# Designing a minibinder against a DUF86 domain-containing protein

The target is a DUF86 domain-containing protein from unclassified Halobacteriales.

Target sequence: MTDRTVAAEKLRLVDQYTDELREMRDVPRDEYLADVMRQRAVERSFMNAIQACIDIAEHVRATEGLAPDGTSKEAVEALGDAGIVSAETESRLIEAVGFRNVLAHRYGSIDHDVVYDLLHEDVAWLERFKREVARWLAE

Starting binder: SIEPYLTDAARREEVAFLKRKAAKLLAIAEAGGEGAEEALEDYELISRVLERYADSGSREAKLDIYIVFLQFRDD

Predicted structure:
């Protein structure tokens, strides 16, 4: 059975990093592409937000007895299979696991135009994940 | 740690938000159209956590306010 305090602690982190991303996205593309410090801060906040979502999925999988072993992707799939998150949110988080891996291992190969696009589009799924998990915790 | 966030001061704005959300949800439920049943369920959940918090102010009641706030914050 999921510890609501532990889950809420992790949801607070998702909330925090999502707020950071929202605060950092209000710049023109030209300025973002020229601002290495902002680029690194955005990448860190994305990595941290995605990791917090993964940590929630792993915690819920373990405490609810959903597929007791496996990869981070399998933990996300278990949440979707259990109806804890929607299929859309599941799909986006699986893609985000891949993106997080790129950020973690591809320091010099990151396409900053793609990150800029994600910064302006991709935050909505983080909000949906947070909302869906919170709804499930409240039931 | 969430413990620094489980204060009455932190809940003040969340409670105000949830009261406004509950009023909107009740209006949707009373209109009786598509989504009215879901709106009523959401209204009842919000009302329950607001009432529990007003009654005791316990740690669990504060946590309930925060969790439900996160459910509805981004609407």
């Amino acid at each position: 059975m999921t510890d609501r305090t532990v889950a809420a602690e992790k949801l607070r982190l998702v909330d925090q990093y999502t707020d950071e991303l929202r605060e950092m996205r209000d710049v023109p593309r030209d300025e973002y592409l020229a601002d290495v410090m902002r680029q690194r801060a955005v990448e860190r906040s994305f990595m941290n937000a995605i990791q917090a979502c993964i940590d929630i999925a792993e915690h819920v999988r373990a405490t609810e007895g959903l597929a007791p072993d496996g990869t981070s992707k399998e933990a996300v799939e278990a949440l979707g299979d259990a109806g804890i998150v929607s299929a859309e949110t599941e799909s986006r988080l699986i893609e985000a696991v891949g993106f997080r891996n790129v950020l973690a291992h591809r320091y010099g190969s990151i396409d900053h135009d793609v990150v800029y696009d994600l910064l302006h589009e991709d935050v909505a799924w983080l909000e949906r994940f947070k909302r869906e998990v919170a709804r499930w915790l409240a039931e | 740690s969430i413990e620094p966030y489980l204060t009455d001061a932190a809940r003040r704005e969340e409670v105000a938000f949830l009261k406004r959300k509950a009023a909107k949800l009740l209006a949707i439920a009373e209109a009786g159209g598509e989504g009215a049943e879901e709106a009523l369920e959401d209204y009842e959940l919000i009302s329950r956590v607001l009432e529990r918090y007003a009654d005791s102010g316990s740690r669990e009641a504060k946590l309930d306010i925060y969790i439900v706030f996160l459910q509805f914050r981004d609407d």

All structures here are computed, and every statement about binding comes from a prediction for the interface, not from a measurement.

## The binder's third helix and tail

The first mutant, V68T+L70F, ranks far lower than the starting design, which is our baseline. In that design, binder Leu70 rests against target Leu11 and Asp15, while binder Val68 only grazes target Ala138. The mutant cannot be placed on the target with confidence, so it has no new contacts to interpret. A phenyl ring may be too bulky at 70, or a polar threonine may suit the helix poorly at 68.

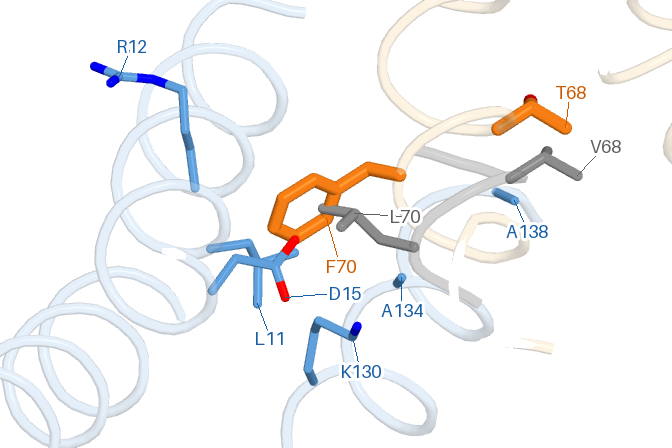
V68T+L70F near target Leu11, Asp15 and Ala138, with old side chains in gray, new ones in orange and target residues in blue. In every panel, a dashed line is a polar contact in that particular model; a bond that most other predictions lack is treated as absent in the text.

With R73N, predicted binding is reduced. Arg73, in the binder's tail, forms salt bridges with target Asp15 and Asp19, although it also lies near the positive Arg22 and Lys130. The shorter, neutral asparagine gives up those bridges and hydrogen bonds to target Lys130. New polar contacts appear elsewhere, but apparently they do not make up for losing the charge pairing.

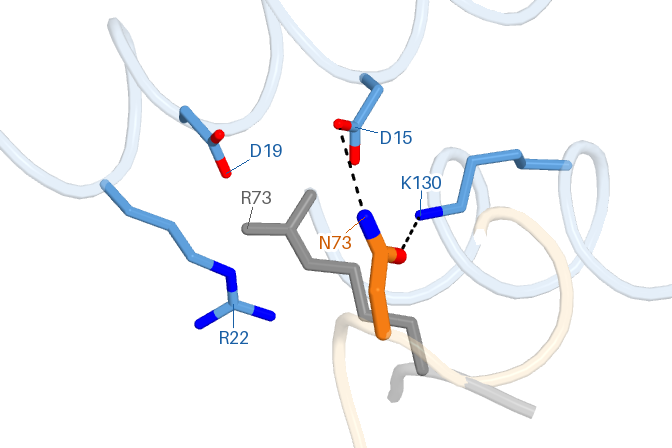
R73N with target Asp15, Asp19, Arg22 and Lys130.

Y66F+Q71A is predicted to bind much more tightly, and it becomes the baseline. Binder Tyr66 lies against target Arg12, and phenylalanine keeps that contact while adding Ala8. Binder Gln71 sits on target Ala134 and Arg135, whereas alanine meets Arg131. On the binder's second helix, Glu41 and Leu45 now engage target Arg135. A smaller residue at 71 may let the helices settle more comfortably, but this pair alone cannot show which change matters.

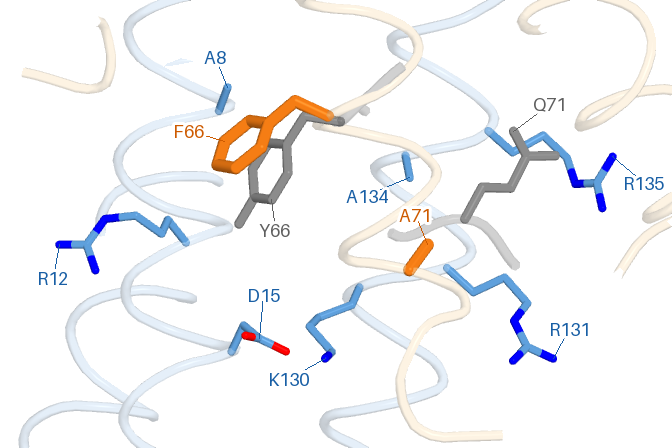
Y66F+Q71A with target Ala8, Arg12, Arg131, Ala134 and Arg135.

## Around the target's C-terminal helix

The calculation disfavors E41D+V49W. Both positions are on the binder's second helix. Tryptophan at 49 presses on target Ala138, which valine hardly reaches, but Asp41 loses the backbone hydrogen bond that Glu41 makes with target Arg135. Binder Arg52 also loses its hydrogen bond to the backbone of target Ala138. The large ring may be displacing its neighbors, though the shorter acid could contribute too.

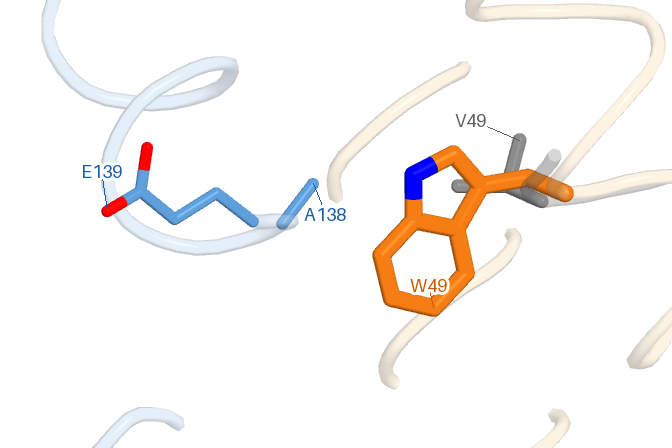
V49W, from the E41D+V49W mutant, beside target Ala138 and Glu139.

L45Y+R59K ranks far below the baseline. Binder Leu45 leans on target Arg135; tyrosine extends this to Ala138 and Glu139 and hydrogen bonds to the Arg135 backbone. On the third helix, however, Lys59 fails to keep the hydrogen bond from Arg59 to target Thr5, and the link between binder Glu41 and target Arg135 goes as well. Either change could be responsible, and the extra contacts at 45 do not rescue the pair.

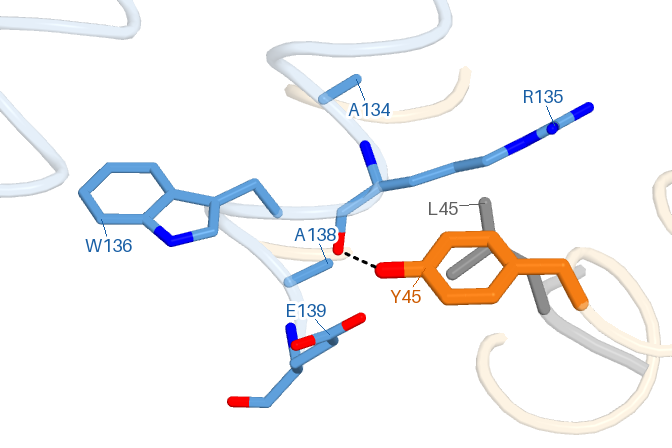
L45Y, from the L45Y+R59K mutant, with target Arg135, Ala138 and Glu139.

A71S is predicted to bind more weakly. Like alanine, the binder's serine sits against target Arg131, and it adds a backbone hydrogen bond there. Meanwhile binder Glu41 loses its bond to target Arg135, and binder Asp74 comes off target Glu127. My reading is that space at 71 is tight enough for even a hydroxyl to disturb the fit.

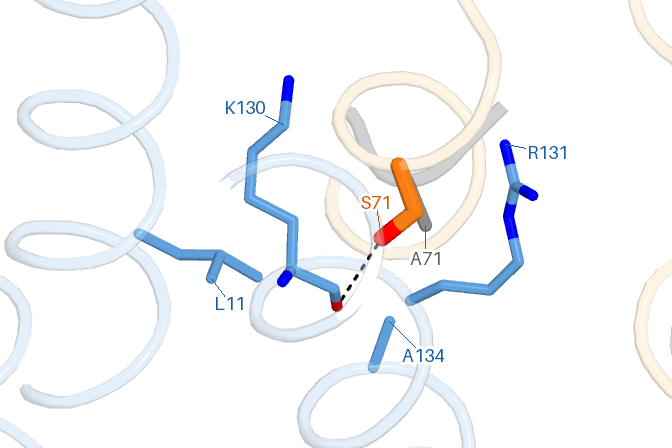
A71S with target Lys130, Arg131 and Ala134.

Predicted binding improves with A71G, which is carried forward as the baseline. Without the methyl group that rests on target Arg131, binder Gly71 only brushes Glu127, Lys130, Arg131 and Ala134. The gains are nearby: binder Glu38 forms a salt bridge with target Arg135, binder Phe72 meets that same arginine, and binder Leu45 reaches target Ala138, although some hydrogen bonds are lost. Glycine usually costs helix stability, but its preference over alanine, and alanine's over serine, suggests that clearance matters more here.

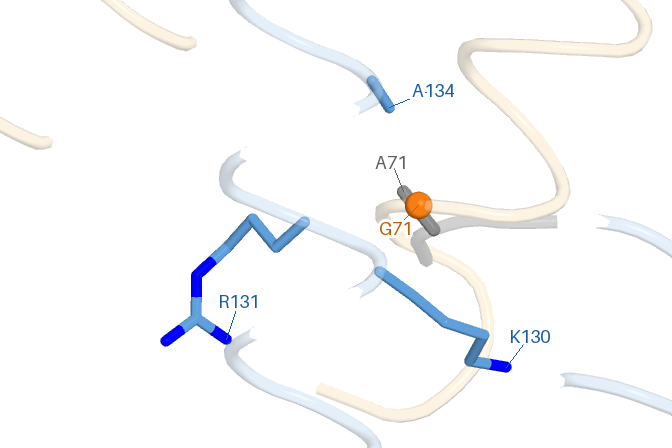
A71G with target Lys130, Arg131 and Ala134.

## Facing the target's N-terminal helix

E60A+F66Y leaves predicted binding essentially unchanged, so the baseline stays. Alanine at binder position 60 gives up the salt bridge from Glu60 to target Arg4. Tyrosine at 66 still lies on target Arg12 but lacks phenylalanine's contact with Ala8. Unless the effects cancel, neither contact is worth much, which points toward Q71A as the more important half of Y66F+Q71A.

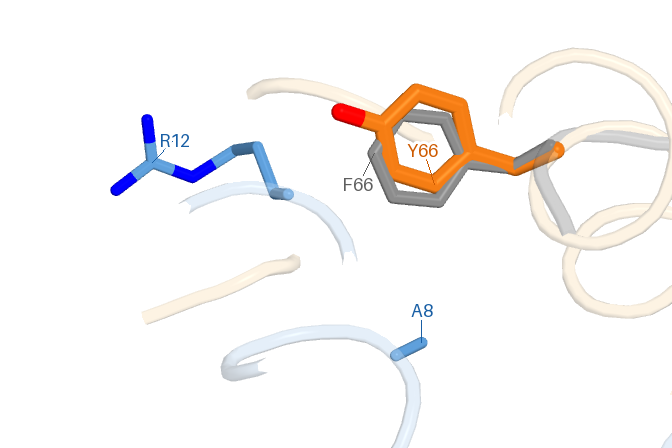
F66Y, from the E60A+F66Y mutant, with target Ala8 and Arg12.

I2K also ranks about level with the baseline and is not kept. Ile2, in the binder's N-terminal loop, covers target Thr5, Ala8 and Glu9, whereas lysine finds no lasting partner. Binder Tyr5 moves its hydrogen bond from target Arg12 to Glu9. The loop seems able to rearrange at little cost.

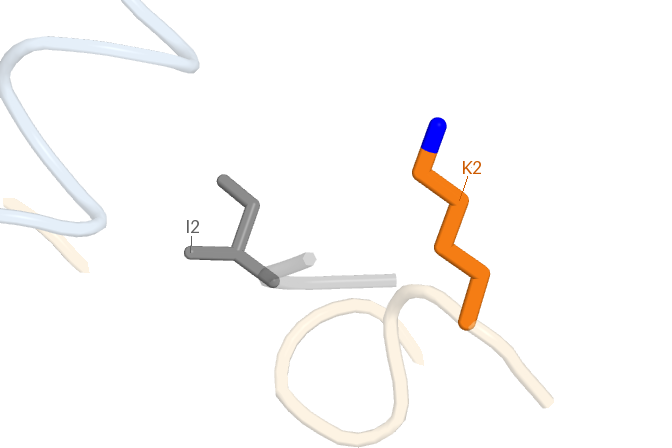
I2K, with the old binder overlaid on the new pose and no target residue near enough to draw.

## The second helix and its neighbors

L45F+D64A is favored by the calculation and takes over as the baseline. Binder Phe45 keeps leucine's contacts with target Arg135 and Ala138 and extends to Glu139. On the third helix, Ala64 gives up the salt bridge from Asp64 to target Arg4, and binder Glu38 loses its bridge to target Arg135. A flat ring is well suited to lying along an arginine side chain, so Phe45 is a plausible source of the gain, though neither change is tested alone.

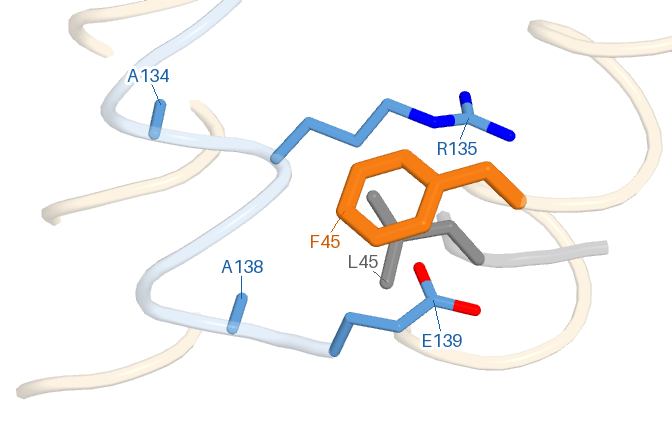
L45F, from the L45F+D64A mutant, with target Arg135, Ala138 and Glu139.

E41H makes no real difference to predicted binding, and Glu41 stays. By now the binder's glutamate has only a glancing contact with target Arg135. Histidine makes a hydrogen bond to it, but such a bond probably gains little if it merely replaces one to water.

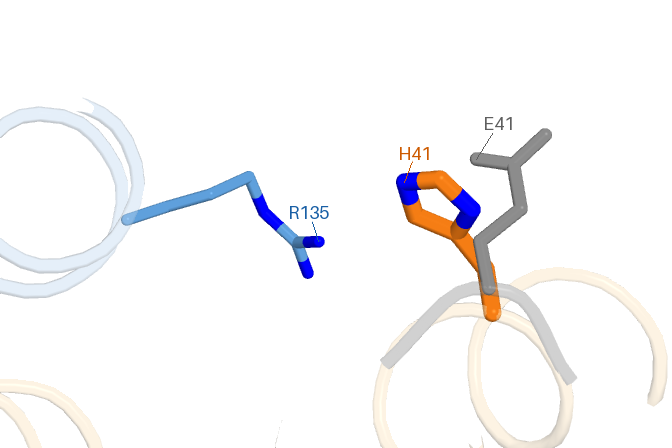
E41H beside target Arg135.

For E41A+F45S, predicted binding falls sharply. Binder Ala41 has no consistent contact, and Ser45 scarcely reaches target Arg135, leaving behind the Ala138 and Glu139 that the ring covers. Since Glu41 does so little in the baseline, losing the broad nonpolar surface at 45 is the likelier cause.

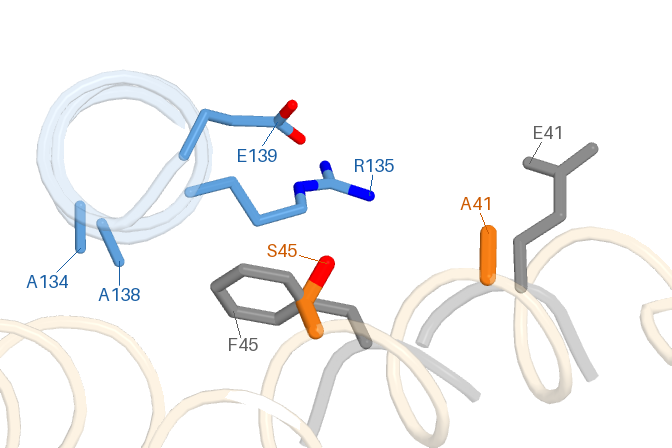
E41A+F45S with target Arg135, Ala138 and Glu139.

E41R+F45Y ranks lower than the baseline. Binder Tyr45 holds on to target Arg135 and Glu139 but loses Ala138, and Arg41 finds no stable partner. The hydroxyl may shift the ring, or the added positive charge may be unwelcome near target Arg135. Both mutants with tyrosine at 45 lose ground, but each has a second change that could explain it.

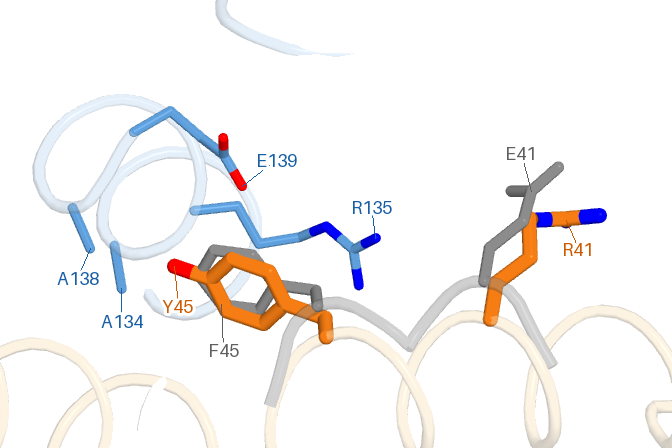
E41R+F45Y with target Arg135, Ala138 and Glu139.

The calculation strongly disfavors F45D+D75W. Binder Asp45 makes a salt bridge with target Arg135 but no longer touches Ala138 or Glu139. At the binder's C-terminus, Trp75 lies against target Glu127, where Asp75 has no regular contact. Both new contacts look attractive on paper. I suspect that a charge pair is a poor substitute for the ring's coverage, although the tryptophan may cost something too.

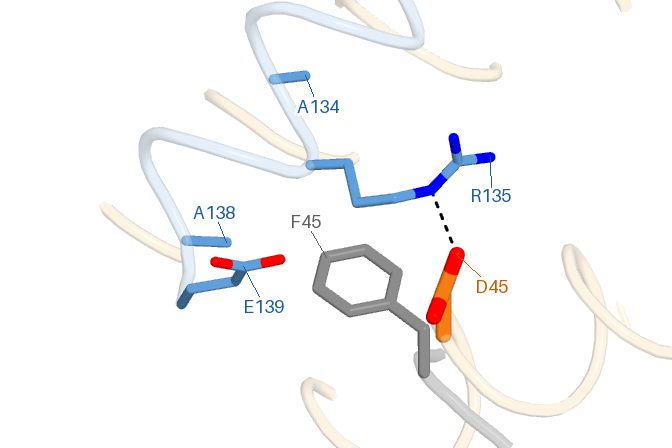
F45D, from the F45D+D75W mutant, with target Arg135, Ala138 and Glu139.

## Along the third helix and the terminal loops

With F66L, predicted binding is about the same, and the baseline keeps Phe66. The binder's ring rests on target Arg12, while leucine makes no persistent contact. Together with the neutral result for E60A+F66Y, this suggests that position 66 is tolerant and its contact dispensable.

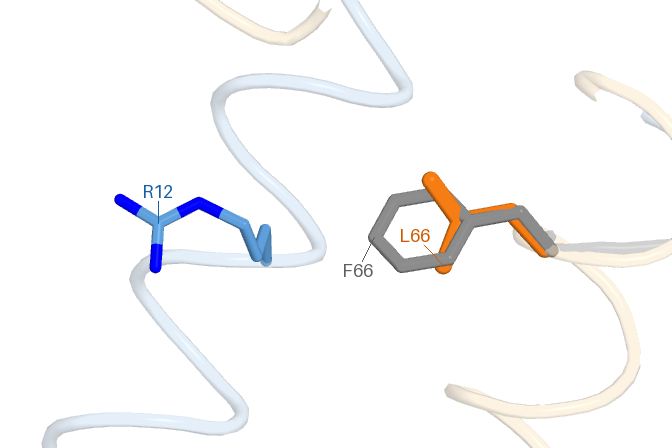
F66L beside target Arg12.

Y5K+L63Y is predicted to bind far more weakly. Binder Lys5 still lies against target Arg12, as Tyr5 does, but now puts one positive side chain beside another. Binder Leu63 rests on target Arg4, whereas the larger tyrosine lands on Thr5 and Ala8, and the hydrogen bond from binder Arg59 to target Thr5 disappears. Crowding at 63 and repulsion at 5 are both reasonable explanations.

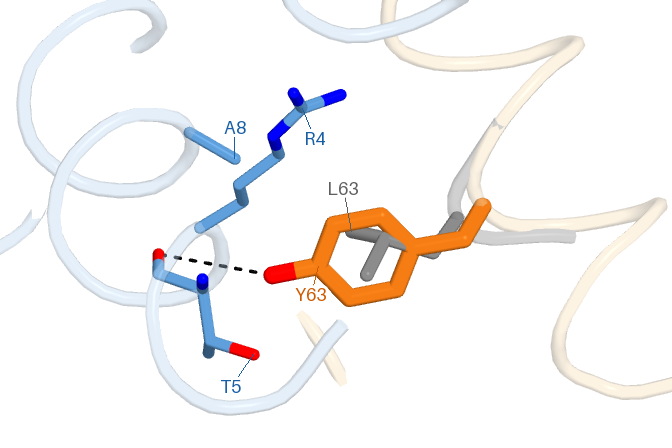
L63Y, from the Y5K+L63Y mutant, with target Arg4, Thr5 and Ala8.

F45A+R73D drops far down the ranking. Binder Ala45 retains only the contact with target Arg135. Binder Asp73 gains a salt bridge to target Lys130, but forfeits arginine's bridges to Asp15 and Asp19 and sits near the negative Asp15 and Glu127. Both changes probably hurt, given the result for R73N and the other mutants with small residues at 45.

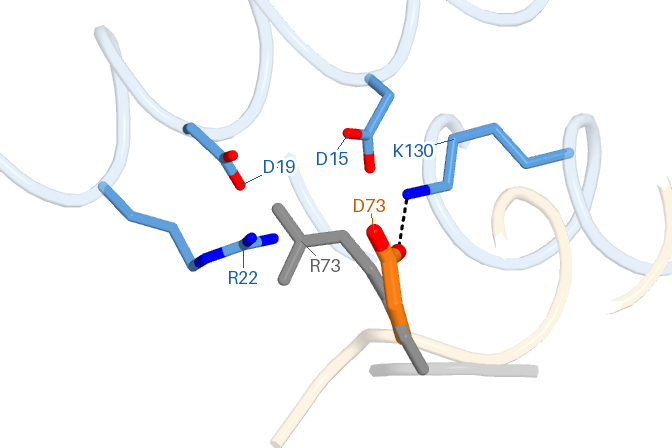
R73D, from the F45A+R73D mutant, with target Asp15, Asp19, Arg22 and Lys130.

Predicted binding is greatly reduced for L63Y+I67D. In the baseline, binder Leu63 meets target Arg4, and binder Ile67 nestles among target Ala8, Ala134 and Leu137. The mutant yields no reliable binding pose. Burying an aspartate in that nonpolar patch should be costly, but Tyr63 also appears in another strongly disfavored mutant, so the blame cannot go to Asp67 alone.

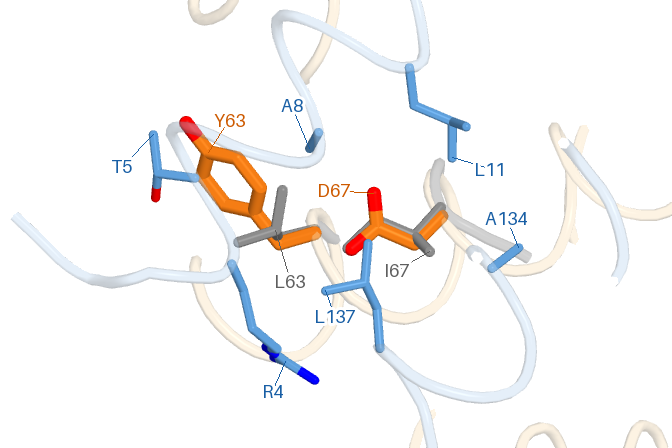
L63Y+I67D overlaid on the baseline's pose, with target Arg4, Thr5, Ala8, Ala134 and Leu137.

## What this target wants from a binder

The best design carries L45F+D64A+Y66F+Q71G relative to the start. It ranks far higher than the starting binder, and its interface is predicted with confidence.

Final binder: SIEPYLTDAARREEVAFLKRKAAKLLAIAEAGGEGAEEALEDYEFISRVLERYADSGSREAKLAIFIVFLGFRDD

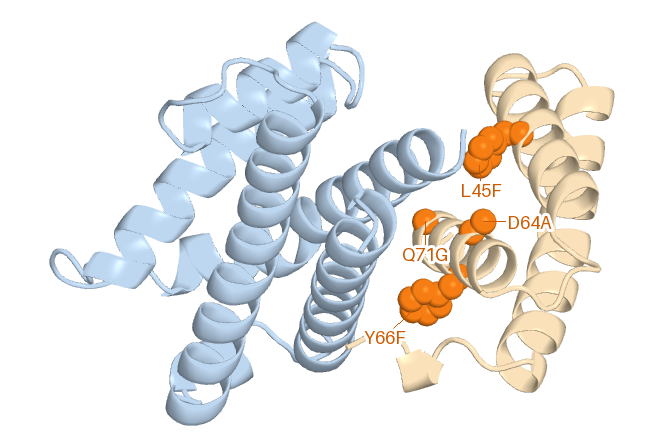
The final complex, with the target in pale blue, the binder in pale orange and the side chains that differ from the start as orange spheres.

The predictions favor a binder helix that lies across the target's N- and C-terminal helices, with aliphatic side chains along its contact face. Binder Leu63 meets target Arg4, Ile67 covers target Ala8, Ala134 and Leu137, and Leu70 rests on target Leu11, Arg12 and Asp15. Mutants with rings at 63 or 70, or an acid at 67, rank far lower, though always with a second change present.

The clearest preferences come from single changes. Binder position 71, facing target Arg131 and Ala134, is best left as small as possible, with glycine ahead of alanine and serine behind both. At binder position 73, the calculation favors arginine, which bridges target Asp15 and Asp19.

On the binder's second helix, the favored residue at 45 is phenylalanine, spread over target Arg135, Ala138 and Glu139. This rests on paired changes, but every mutant with a small or acidic residue there ranks far lower. Binder Arg59, which hydrogen bonds to target Thr5, is also prudent to keep.

Binder positions 2, 41 and 66 each tolerate a substitution, and the salt bridges to target Arg4 appear expendable. Above all, the predictions argue against giving up nonpolar coverage or close fit merely to gain another hydrogen bond or salt bridge.